# A nanobody against UvsY, mutation by mutation

Our starting design was a nanobody that sat side-on against UvsY from Kyanoviridae, using its framework as well as its CDR loops. All structures and binding outcomes here were computed, and none was measured.

The target: MWKEDCKIDQNDLDTENFKVTVIHEKYLNLWSQFKLMLSDAEVKKNRMYKHKFEYYSGKAPASVYQEKPFNYKVLKGDLNTYIWADDEFIRTKQKMDYLETCINYLENVLKQCSNRGFQIKNVIELRKYENY

The starting nanobody: QVQLVESGGGLVQPGGSLRLSCAASGSLSGLLLIGWYRQAPGEQRESVASMNIFGTINYADSVKGRFTISRDNAKNTVALQMNSLKPEDTAVYYCHALLTRSGRRLHYWGQGTQVTVSS

Co-folded model of the target and the binder:
């Protein structure tokens, strides 16, 4: 009678609980890293807006215009159109959108791990992700 | 891809009028801003009138009430009606367009047309 193999199931359950805890902590750590990256990106975006406002309004240091010329006096009402059309500013906004998308995904994974306990098939599907 | 060609410049007496026209060859799809700049010798090129995609119009304080920008979307043209011209309006006038194309932001300039206000 293979009923004695139930002792292995008790040890297997302890192993599975430990794996779930380790995986949850790993995704929580990833979530924390992306939250810090988003916070840093938001500060950089705010500083970039100030820099671009100065640049397009003609108030940047002369060395800035030597590297990237802009010798035009734009209308005050047009400044935001120039700033948000700036390629560097657009790339910064796109980076922030990417980080927000990643964070939302990790929050969903963490919620699933927390609410469902032993979602072994979901953990297995995410095994490749753990190799980072 | 887009070429801008100005016309309508010339010599005029103070108090006179001129109408500048800017014809675009090609599509203005993705237009963000279109308008007129001017540059006098030794001066910075400055915007005098602009129109965005929502039809919002801006004028430099020095030309408000005297200049009128208008656009004909069917003909891909933008015009600047300049009334009550003063000697200080003497400059080369440039058509300018800011567009988005395939996720890129593109600036187009015309060759310029001379406006001279002199007795």

Numbering runs sequentially along each chain, without an antibody scheme.

Framework residues Q44 to S47 lay along a target loop, with R45 and S47 hydrogen-bonding backbone to backbone with target K73, and binder W109 resting on target Y72. Binder S50 and N58 hydrogen-bonded to target D78, while binder L33, Y37 and H107 gathered around target Y82. In CDR3, R105 reached target A85. This design was our first reference, the one a mutant was built from and compared with.

## 1. T100V

T100V, in CDR3, was predicted to improve binding. Threonine had made no lasting contact, whereas valine settled against target A85 and I90, and binder L32 also came to rest on target T81. Valine trades a hydroxyl for a methyl at almost the same size, which probably suited this nonpolar patch. The mutant became the reference.

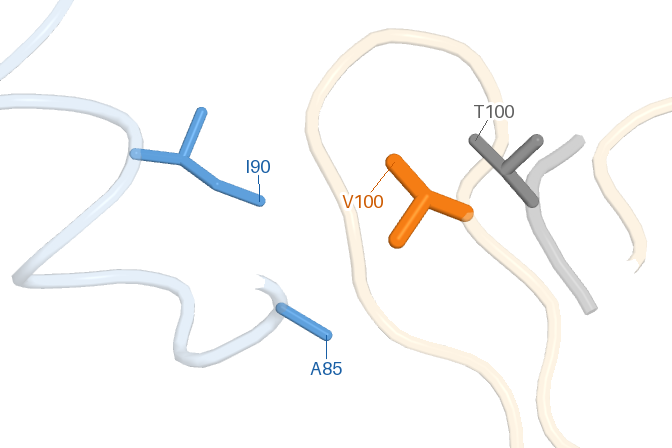
T100V beside target A85 and I90, with the old side chain gray, the new one orange and target residues blue. These views use one predicted model apiece and draw its polar contacts as dashes; the text follows the consensus of the predictions, so the two can differ.

## 2. L33N, Y59L and L98R

Together, L33N, Y59L and L98R were predicted to impair binding severely, so the reference stood. Binder L33 had leaned on target D78 and Y82, L98 had also met Y82, and Y59 had only grazed target L75. The mutant could not be placed reliably, leaving no new contacts to read. Polar replacements for the leucines may have spoiled the hydrophobic cover around Y82, though no mutation was tested alone.

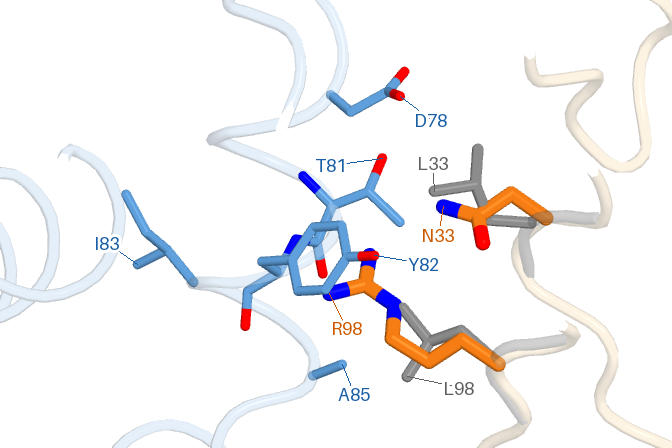
L98R and L33N, laid onto the reference pose near target D78, T81, Y82 and A85.

## 3. L33M, Y59W and V100Y

Predicted binding was greatly impaired by L33M, Y59W and V100Y, and none was kept. Again the binding position was uncertain. A longer methionine beside target D78 and Y82, a tryptophan near L75 or a tyrosine against A85 and I90 could each have crowded the interface, but we cannot separate their effects.

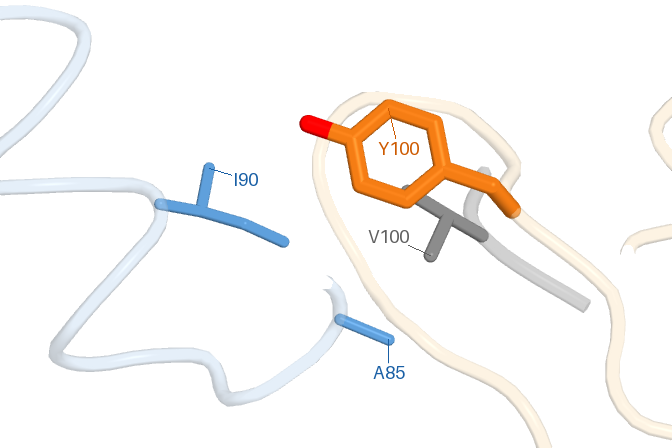
V100Y, overlaid on the reference pose beside target A85 and I90.

## 4. I53L and R105Q

The pair I53L and R105Q improved predicted binding and gave us a new reference. Position 53, in CDR2, had no persistent contact before or after. In the previous reference, R105 had hydrogen-bonded to target Y56 and formed a salt bridge with D86. Glutamine gave up that bridge and the packing against Y56, but kept the hydrogen bond and added bonds to the backbone of target Y82 and A85. Its shorter amide may have fitted this polar site better, although I53L could have contributed.

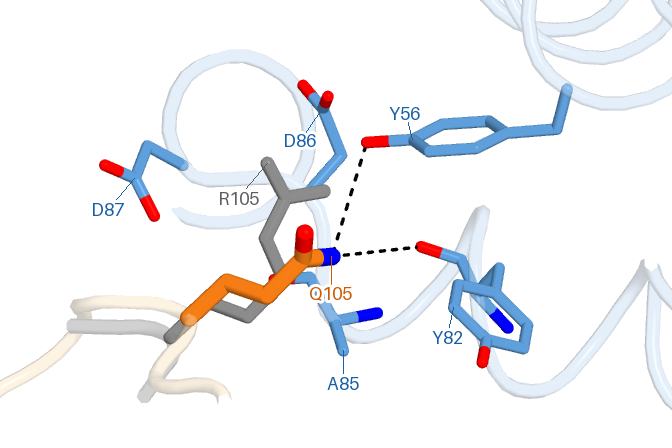
R105Q among target Y56, Y82, A85, D86 and D87.

## 5. V100Y and Q105P

Combining V100Y with Q105P was predicted to impair binding, and the mutant was dropped. Tyrosine still met target I90 but no longer A85. Proline, which can donate no hydrogen bond, lay against target A85 and D87 without any of glutamine's bonds. Binder L32 and L98 also lost their hold on target T81 and Y82, respectively, suggesting a disturbance beyond the mutated positions.

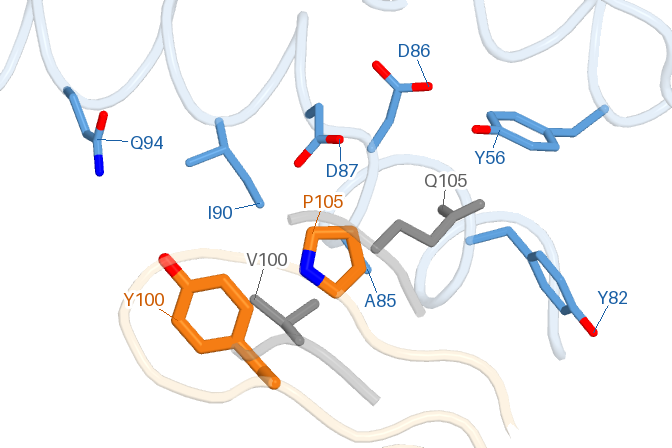
Q105P and V100Y, with target residues including Y56, Y82, A85, D87 and I90.

## 6. L32E, L99V and H107L

With L32E, L99V and H107L, binding was predicted to improve, and all three entered the reference. Their own contacts did not explain the gain. E32 only brushed target T81, L107 only brushed F70 and Y82, and position 99 still had no stable partner.

The new contacts came from neighbours: binder H96 hydrogen-bonded to target Y82, and L98 spread onto T81 and A85, although Q105 lost its bond to the A85 backbone. Perhaps the mutations together let CDR3 seat itself differently.

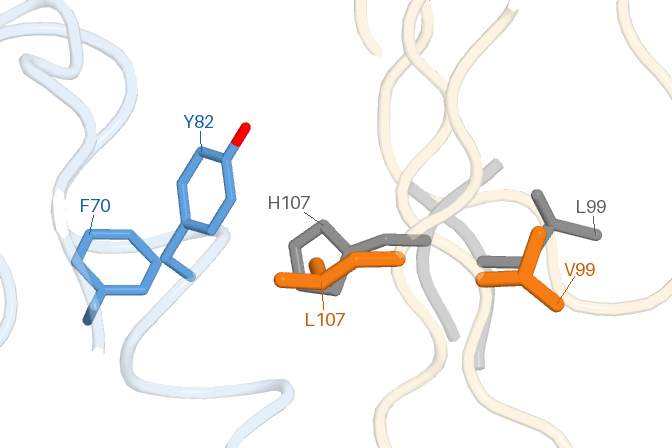
H107L and L99V, shown with target F70 and Y82.

## 7. Q105L

On its own, Q105L impaired predicted binding, so glutamine stayed. Leucine kept the contact with target A85 and the backbone hydrogen bond to D87, but could not reproduce the amide's bonds to Y56 and the Y82 backbone. Nearby, binder L98 lost target A85, V100 lost I90, and R104 lost a salt bridge with D87. The amide probably helped hold this stretch of CDR3 in place.

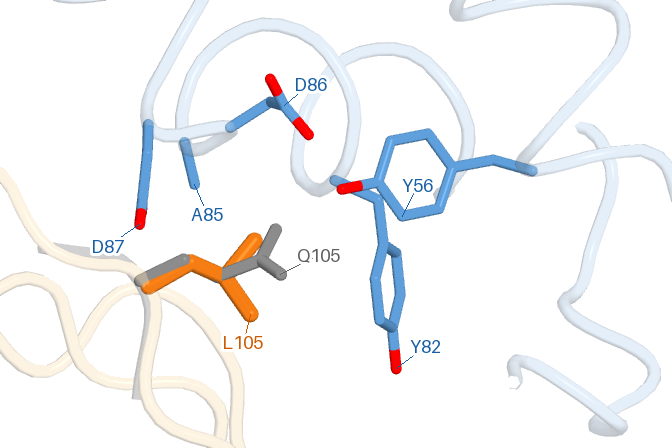
Q105L near target Y56, Y82, A85, D86 and D87.

## 8. N58A

N58A, in CDR2, left predicted binding about the same, and the reference remained. Asparagine had rested on target G77 and hydrogen-bonded to D78, while alanine scarcely reached L75 and D78. That bond was apparently dispensable, perhaps because binder S50 also offered D78 a partner.

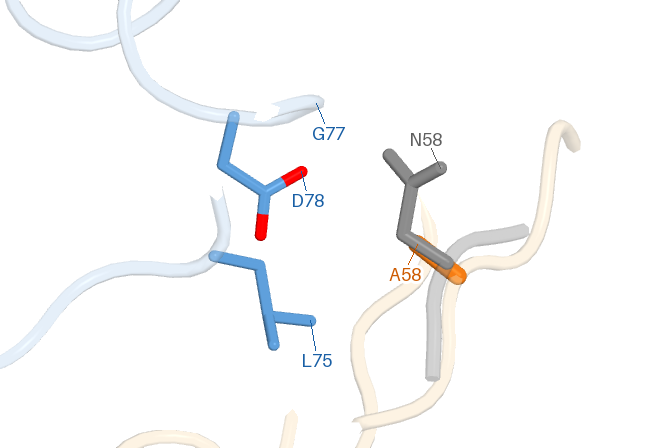
N58A beside target L75, G77 and D78.

## 9. N58H and Q105W

The mutant carrying N58H and Q105W was predicted to impair binding sharply and was set aside. Histidine preserved the contacts with target G77 and D78. Tryptophan lost all of glutamine's hydrogen bonds and lay on target W84, A85 and I90, while binder V100 lost contact with I90. This points toward the large ring as the likelier cause, though the pairing cannot prove it.

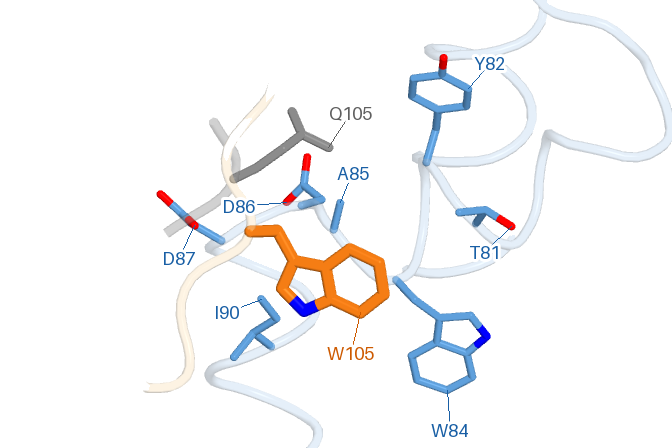
Q105W, with target residues including Y82, W84, A85 and I90.

## 10. E32H

Predicted binding hardly changed with E32H, in CDR1, and glutamate stayed. Both side chains only skimmed target T81, with histidine also skimming A85. Binder Q105 regained its bond to the A85 backbone without evident benefit. Position 32 seemed too peripheral for this change of charge to matter.

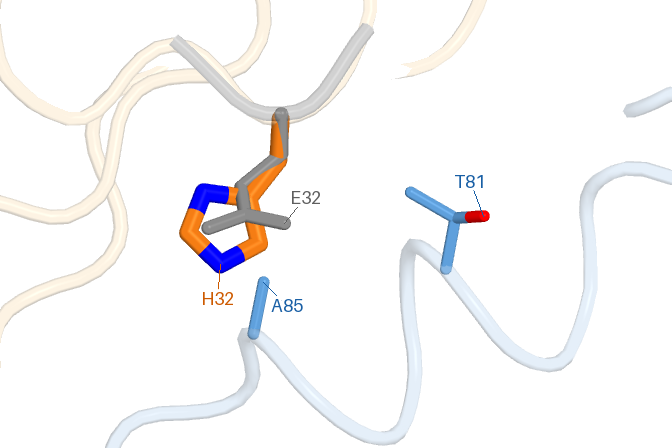
E32H near target T81 and A85.

## 11. N58R

N58R made no appreciable difference to predicted binding and was not adopted. Arginine stayed against target G77 and formed a salt bridge with D78, but binder R104 lost its bridge with target D87. These changes may have cancelled, or, as alanine had suggested, position 58 may simply have contributed little.

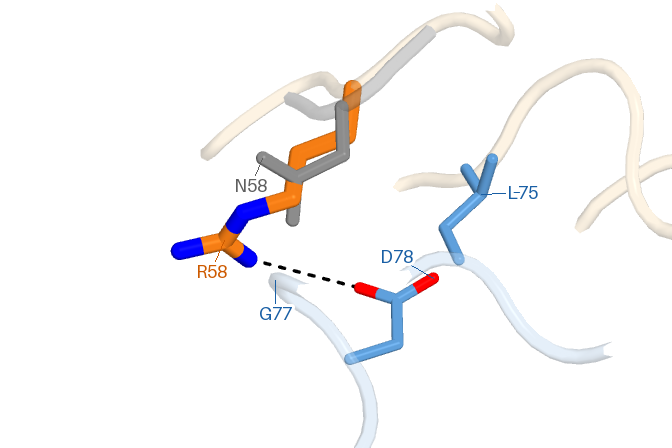
N58R alongside target L75, G77 and D78.

## 12. Y59H and V100L

Y59H with V100L left predicted binding essentially level, so the reference held. Histidine, like tyrosine, made only glancing contact with target L75. Leucine covered target A85 and I90 as valine had, although binder L98 slipped off T81 and A85. The patch appeared to accept a somewhat larger aliphatic side chain.

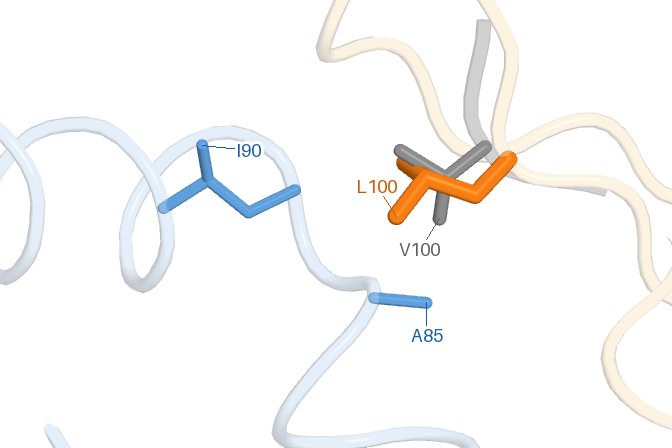
V100L beside target A85 and I90.

## 13. V100I

The single mutation V100I was neutral for predicted binding, and valine stayed. Isoleucine met the same target residues, A85 and I90. Elsewhere, binder R104 gained packing against target D87, while L33 lost it against T81. Valine seemingly already supplied the nonpolar surface this patch could use.

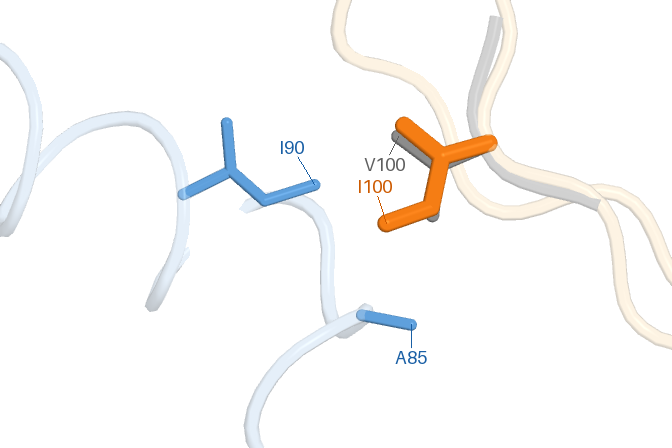
V100I next to target A85 and I90.

## 14. S50R and N58D

S50R and N58D were together predicted to impair binding heavily, and neither was retained. Both original residues had hydrogen-bonded to target D78, and the mutant had no dependable placement. Arginine may have been too large for serine's space, and aspartate may have repelled D78.

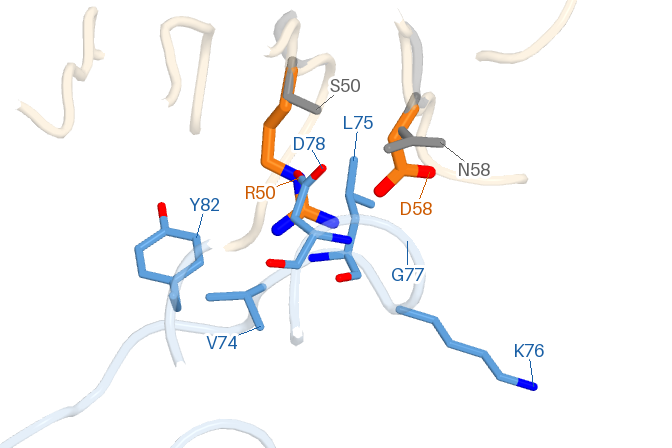
N58D and S50R, superimposed on the reference pose near target L75, G77, D78 and Y82.

## 15. S50E and V100D

Modelled binding was badly impaired by S50E with V100D, leaving the reference unchanged. No trustworthy arrangement of the complex emerged. Judging from the old contacts, glutamate would have faced the like charge of target D78, and aspartate would have put a charge against nonpolar A85 and I90. Either could have been costly.

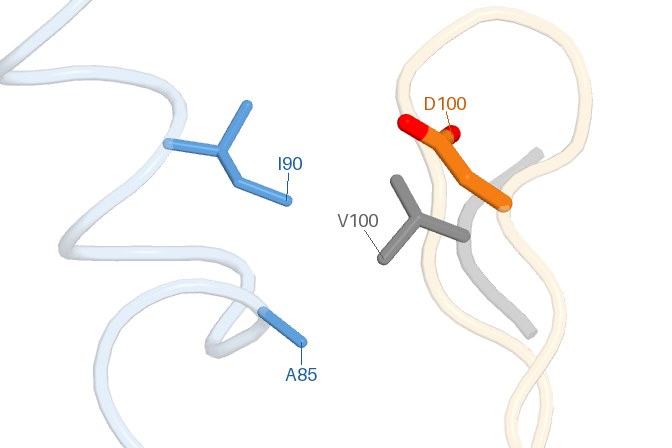
V100D, laid onto the reference pose beside target A85 and I90.

## What this target wants from a binder

The best design was mutant 6, carrying L32E, I53L, L99V, T100V, R105Q and H107L. It was predicted to bind far better than the start, with a confidently modelled interface.

Its sequence: QVQLVESGGGLVQPGGSLRLSCAASGSLSGLELIGWYRQAPGEQRESVASMNLFGTINYADSVKGRFTISRDNAKNTVALQMNSLKPEDTAVYYCHALVVRSGRQLLYWGQGTQVTVSS

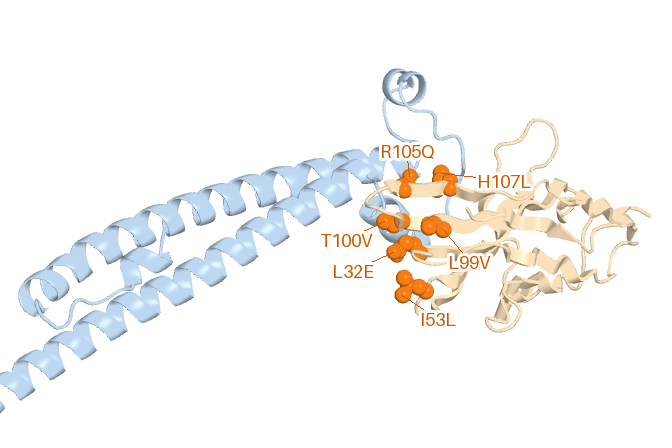
The whole final complex, with the target pale blue, the binder pale orange and side chains that differ from the start as orange spheres.

The favored designs kept binder Q44 to S47 and W109 against the target loop around Y72 and K73, though these binder positions were never varied. In the best, target Y82 had nonpolar cover from binder L33 and L98, and hydrogen bonds from Y37 and H96.

The predictions favored a modest aliphatic residue at binder position 100, whether valine, isoleucine or leucine, facing target A85 and I90. At 105 they favored glutamine, bonding to target Y56 and the nearby backbone. Position 58 tolerated alanine or arginine, and position 32 glutamate or histidine.

They argued against nonpolar replacements at 105. With less certainty, because the mutations came in combinations, they also disfavored tyrosine or aspartate at 100, replacing the leucines at 33 and 98, and swapping the small serine at 50 for a long, charged residue beside target D78.